Engineer: The target is a nitrate reductase from the Terrabacteria group, possibly just one domain, and the binder is a nanobody, numbered sequentially rather than by an antibody scheme.

Target: MIVNPGGSSNPENAGRIREIKQWVSEKLSLSDETTVMVTELRCTEPGCPPLETVIAIMEPEKPLQQHKIHKPVVEVEIEDILDIAGERTPGD

Starting design: QVQLQESGGGLVQPGGSLRLSCAASGSISRYLFLGWYRQPPGKQREWVATIAFNDDTGYADSVKGRFAISRDNAKNTVYLQMNDLKPEDTAVYYCNASNLKRESWGQGTQVTVSS

In silico complex, binder last:
């Protein structure tokens, strides 16, 4: 896996990361005890797709949850976050 | 897939400090998330702290302000500095390295906080 180290050093990324964290917390109705992290990765295989966004959700007594969006951070939109909410089943 | 080995646990009095180390058999810079978890006696394993590839950090509410996670990519090592330790911090502490497809856990190191 090739990981892009530069997400937080780009002003456009920092602002979008903040928006994505807010969208995730609101649209997934996450508790105050939940931490959301957002980072960017490059493809892990030859001939790979471009930059991708990974959202990690840390809850006190649950395994780390990770969601990949096939877009760079700056291209992530609220619709992508709503798709993640749709992937979670009731009772999660 | 990386192999992880924790060290630095032990017996400490309340208010004391310990620094846990997690040595990796390979490059830790290839993982999106590096973290520490703990399992108190008779309880479920719980998240403690995470450091992301972009160096963002997150902490469980119970340890904020007392614990600090860091990493040294050149040494392939993740650290957990634990200050102002309390009896409720007693647990087996596990190091974790994770990306979308793979997850590795260490064997654990015991931390006991007792007067």

How does it sit?

Analyst: All structures and binding effects here are computed, not measured in a laboratory. The nanobody lies across the target's strands and a neighbouring loop. In CDR1, its L32 and F33 cover a largely hydrophobic patch including target L41, V54, A56 and L64. Framework W47 rests against target T35 and M58. In CDR2, N54 hydrogen-bonds to the backbone of target V38, and D56 forms a salt bridge with target K21. In CDR3, S98 and N99 hydrogen-bond to target Q66.

Engineer: Does L32I+F53H+N99S improve binding to the target?

Analyst: No, it's predicted to be roughly neutral. I32 keeps target L41 and V54 but loses V3. In CDR2, H53 leaves target P5 for T39 and L41, while S99 gives up the backbone hydrogen bond to target Q66. Gains and losses may cancel, and the starting design remains the running best.

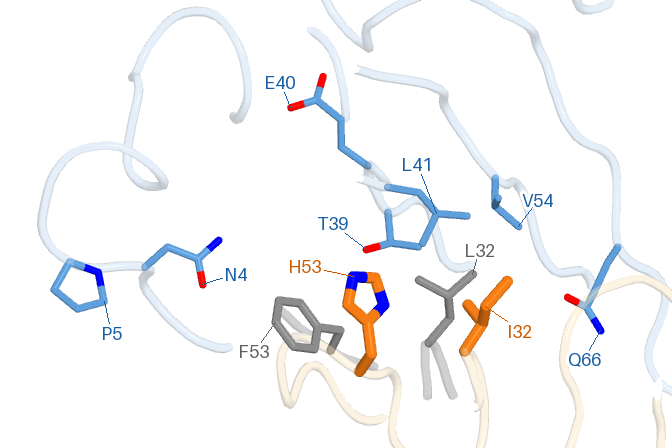
F53H and L32I near target P5, T39, L41 and V54, with old side chains gray, new ones orange and target residues blue. Throughout, dashed lines are the polar contacts of just the one model drawn; the text goes by what most predictions agree on, which may be fewer bonds.

Engineer: What verdict would you give S29A+R30L+D56F?

Analyst: Strongly unfavourable; predicted binding drops, with no reliable placement on the target. In CDR1, S29 has no lasting contact and R30 only grazes target V3. D56F replaces the charged partner of target K21 with a bulky ring, a plausible cost, though the edits can't be separated.

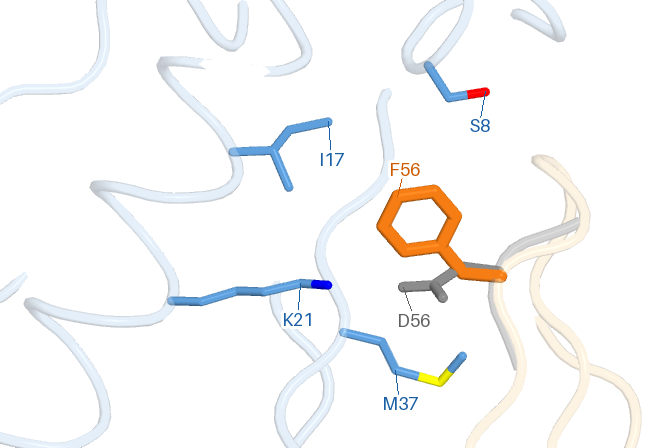
D56F, laid onto the earlier design's pose, near target S8, K21 and M37.

Engineer: Say whether F33L+T50D hurts or helps binding.

Analyst: It hurts badly in the prediction, leaving the binding position uncertain. F33 spans target T39, V54, A56, L64 and Q66, and leucine offers less surface. T50D, in CDR2, puts a charge where threonine meets the greasy target M37. Either could be responsible.

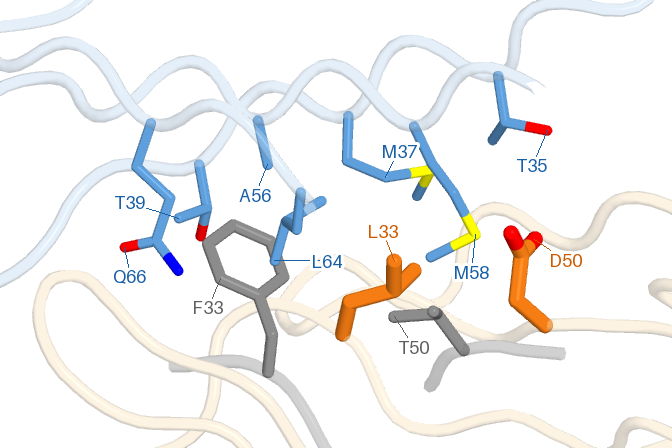
F33L and T50D beside target M37, T39, A56 and L64.

Engineer: Does F33L+F53L+S98F improve binding?

Analyst: No, predicted binding is much worse, and no convincing complex forms. The binder loses the aromatic rings over the target's strands and its P5. It also swaps a small hydrogen-bonding partner of target Q66 for a large ring that may not fit.

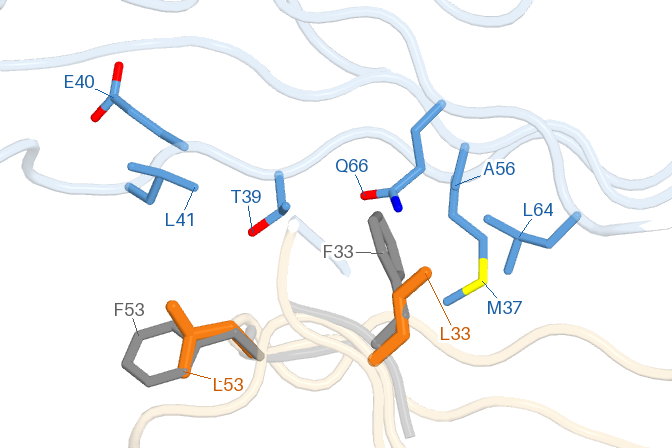
F33L and F53L near target T39, L41, A56 and L64.

Engineer: What's your verdict on L32F+A52L+F53A?

Analyst: Very unfavourable; computed binding falls and the nanobody finds no settled position. L32F adds bulk by target L41 and V54, A52L enlarges a CDR2 residue that skims target M37, and F53A removes the ring against target P5. Crowding and lost contact are both possible.

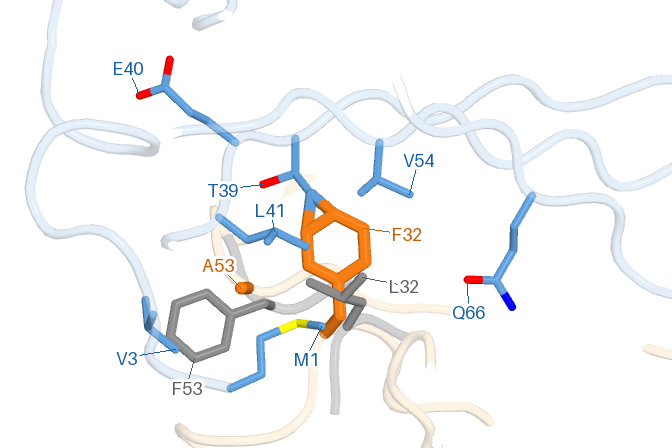
L32F and F53A near target V3, T39, L41 and V54.

Engineer: Does T50V+D56G+L100V hurt or help?

Analyst: It's predicted to hurt greatly, with no dependable fit. T50V removes a hydroxyl beside target M37, and D56G erases the side chain reaching target K21. In CDR3, L100V shortens the residue lying against target V54 and K68. Together they may leave too little holding the interface.

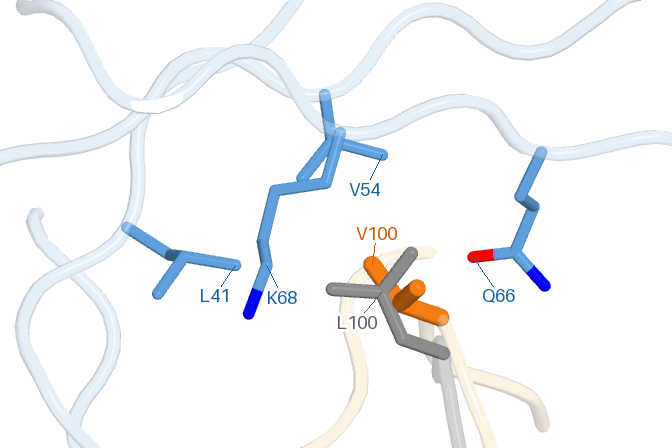
L100V, laid onto the earlier design's pose, near target L41, V54 and K68.

Engineer: Does R30G+F33N+F53Y improve binding?

Analyst: No, modelled binding is far worse and the arrangement is unresolved. R30 has little contact to lose, and F53Y keeps a ring where the binder meets target P5. I suspect F33N, since a small polar amide is a poor cover for target V54, A56 and L64.

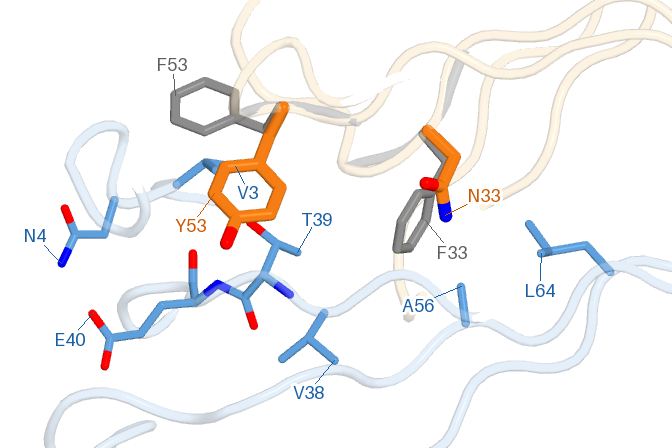
F33N and F53Y, laid onto the earlier design's pose, near target V3, T39, A56 and L64.

Engineer: How would you judge F33H+F53N+L100F?

Analyst: Strongly unfavourable; expected binding goes down, without a trustworthy placement. Histidine keeps a ring at binder position 33, but a smaller, more polar one for that hydrophobic patch. F53N removes the aromatic contact with target P5, and L100F may crowd target V54 and K68.

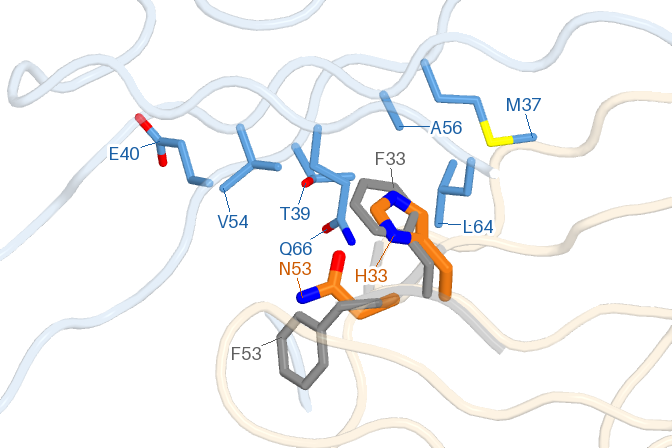
F33H and F53N near target T39, V54, A56 and L64.

Engineer: Say whether F53H+S98V hurts or helps.

Analyst: It helps in the prediction and becomes the running best. H53 only brushes target P5 and T39, where F53 sits firmly against P5. V98 trades the hydrogen bond to target Q66 for light contact with L64 and Q66. Valine may suit that partly greasy spot, but these contacts don't really explain the gain.

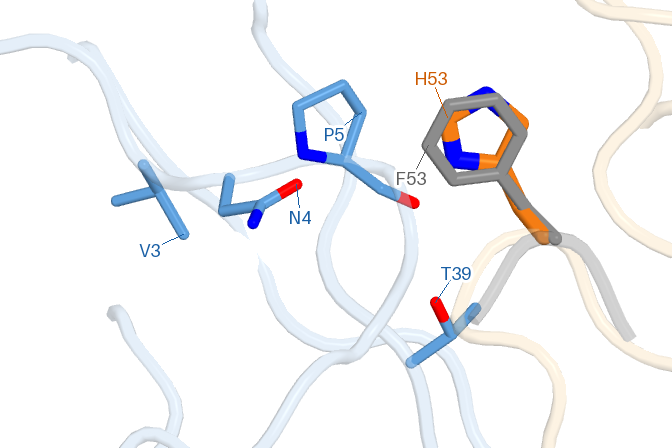
F53H near target V3, N4, P5 and T39.

Engineer: Does A52G+D56N+Y59W improve binding?

Analyst: No, predicted binding is much worse, with no clear docking position. All three edits are in CDR2. A52G removes a methyl near target M37 and may loosen the loop, D56N neutralises the partner of target K21, and Y59W adds bulk where tyrosine only grazes target T35. None can be singled out.

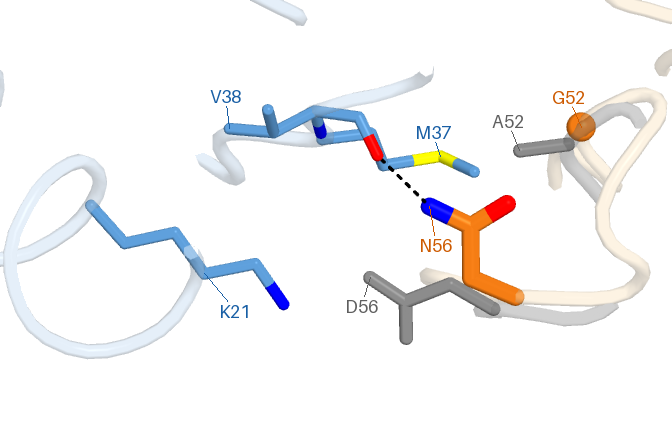
D56N and A52G near target K21, M37 and V38.

Engineer: What verdict would you give A52D+N54L+G58A?

Analyst: Favourable; predicted binding goes up, making this the running best. D52 now presses against target M37 and T39, and A58 against M37, where both positions had only glancing contact. L54 exchanges the hydrogen bond to target V38 for contact with G6 and G7. H53 gains hydrogen bonds to target T39 and the E40 backbone.

Meanwhile, binder F33 loses target Q66, and D56 loses target M37 and K21, so that salt bridge appears dispensable here. A closer fit across CDR2 probably outweighs the losses.

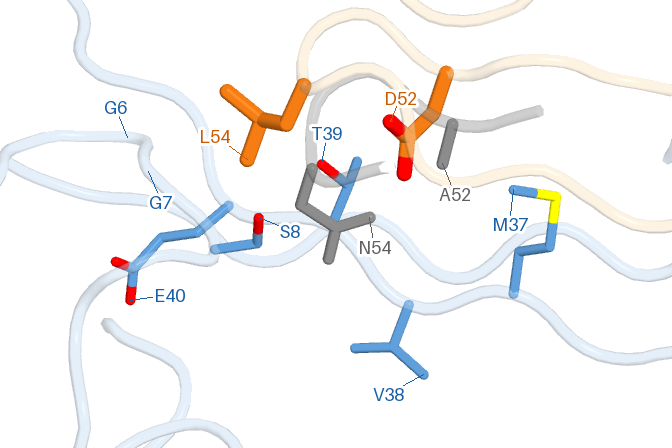
N54L and A52D near target G6, G7, M37, V38 and T39.

Engineer: Does L32I+R102E+E103S hurt or help?

Analyst: It's predicted to help, and it's the new running best. I32 keeps target L41 but loses V54. In CDR3, position 102 has no lasting contact before or after, and S103 drops a faint one with target P63. Framework Y37 gains contact with target P63, and L100 with target L41. The benefit may be indirect, through how the loops settle.

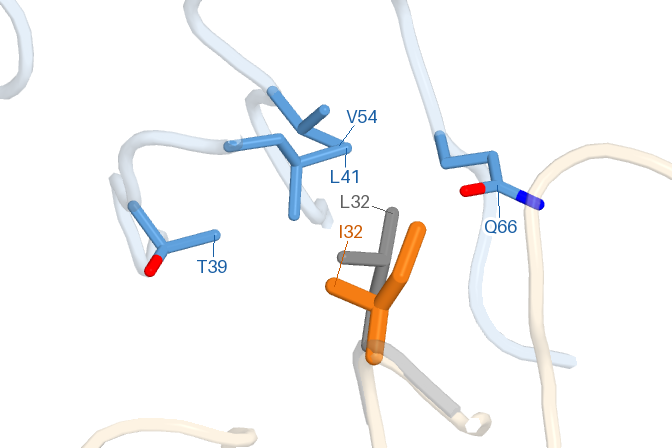
L32I near target T39, L41, V54 and Q66.

Engineer: Does I32Y+V98Y improve binding?

Analyst: No, computed binding is far worse. Y32 still meets target L41, and Y98 turns light contact into close contact with target L64 and Q66, adding a hydrogen bond to the L64 backbone. However, framework E46 comes near the like-charged target E61. The large rings may shift the fit, though the contacts don't account for so large a drop.

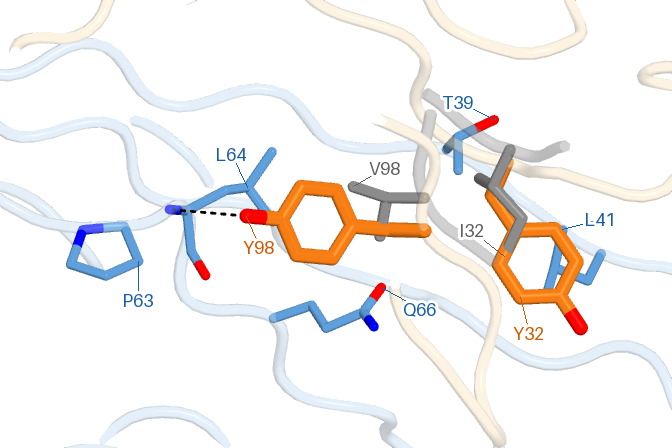
V98Y and I32Y near target L41, L64 and Q66.

Engineer: What's your verdict on F33V+Y59R?

Analyst: Very unfavourable; predicted binding falls, and the complex is poorly defined. Valine probably can't span target T39, V54, A56 and L64 as F33 does. Y59R also introduces a charge at a position that only skims target T35.

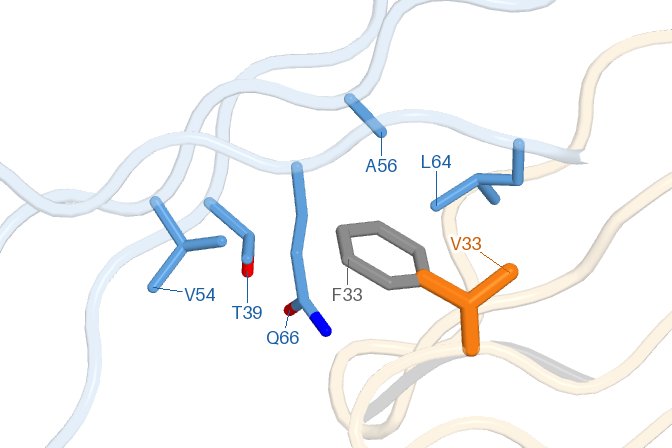
F33V, laid onto the earlier design's pose, near target T39, V54, A56 and L64.

Engineer: Say whether I32R+F33Y+L54I hurts or helps.

Analyst: It hurts severely in the model, with no reliable binding arrangement. I32R brings a charge to the residue against target L41, and F33Y adds a hydroxyl over the hydrophobic patch. L54I changes the branching beside target G7. The added polarity in CDR1 is a plausible cause.

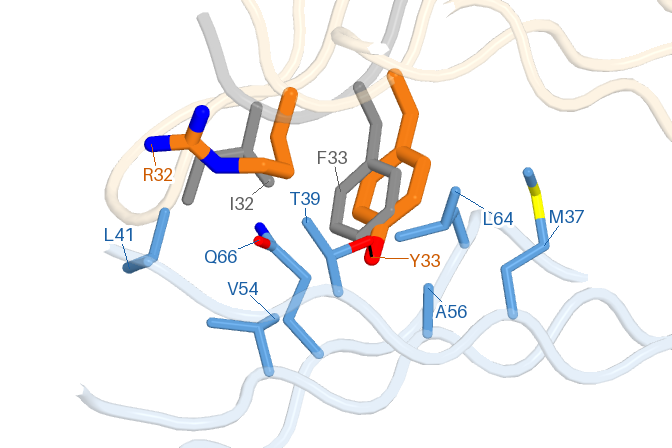
F33Y and I32R near target L41, V54, A56 and L64.

Engineer: Does I32N+L54A improve binding?

Analyst: No, predicted binding is much worse. N32 leaves target L41 to hydrogen-bond with Q66, and A54 hardly reaches target G7. Binder L100 loses target L41 too. F33 and L100 pick up target Q66, and framework Q44 meets target E61, but these apparently don't make up for the lost hydrophobic cover.

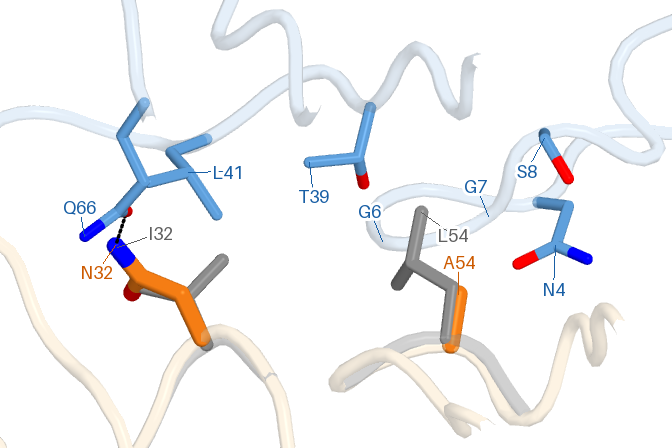
L54A and I32N near target G7, L41 and Q66.

Engineer: Which design is best overall, and what does this target want?

Analyst: The one carrying L32I+A52D+F53H+N54L+G58A+S98V+R102E+E103S. It's predicted to bind far better than the start, with a confidently modelled interface.

Final design: QVQLQESGGGLVQPGGSLRLSCAASGSISRYIFLGWYRQPPGKQREWVATIDHLDDTAYADSVKGRFAISRDNAKNTVYLQMNDLKPEDTAVYYCNAVNLKESSWGQGTQVTVSS

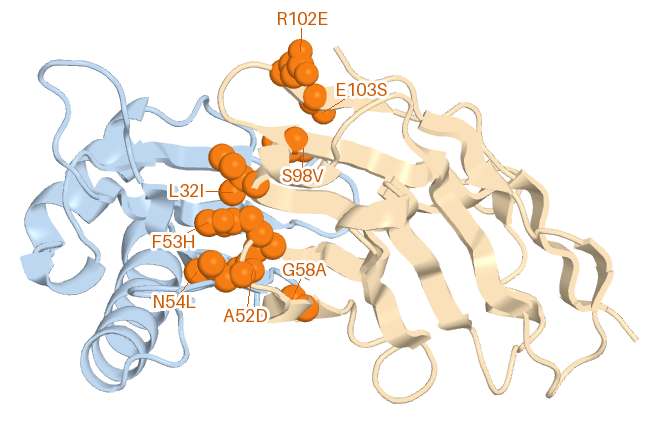
The whole final complex, with the target pale blue, the binder pale orange and side chains that differ from the start as orange spheres.

Analyst: The predictions favor hydrophobic cover over the target's strands: binder F33 across target T39, V54, A56 and L64, with aliphatic I32 and L100 against target L41. Every design replacing F33 fares far worse, though always alongside other edits.

They also favor a close-fitting CDR2. Binder T50, D52 and A58 surround target M37, H53 hydrogen-bonds to target T39 and the E40 backbone, L54 reaches target G7, and D56 hydrogen-bonds to target S8. Elsewhere, binder W47 lies against target T35 and M58, and Y37, W47 and N99 hydrogen-bond to target L64, P60 and Q66, respectively.

The predictions argue against aromatic or polar residues at binder position 32, large rings at 98, and replacing D56. Because the edits come in groups, these preferences are inferences, and an extra hydrogen bond alone doesn't guarantee better predicted binding.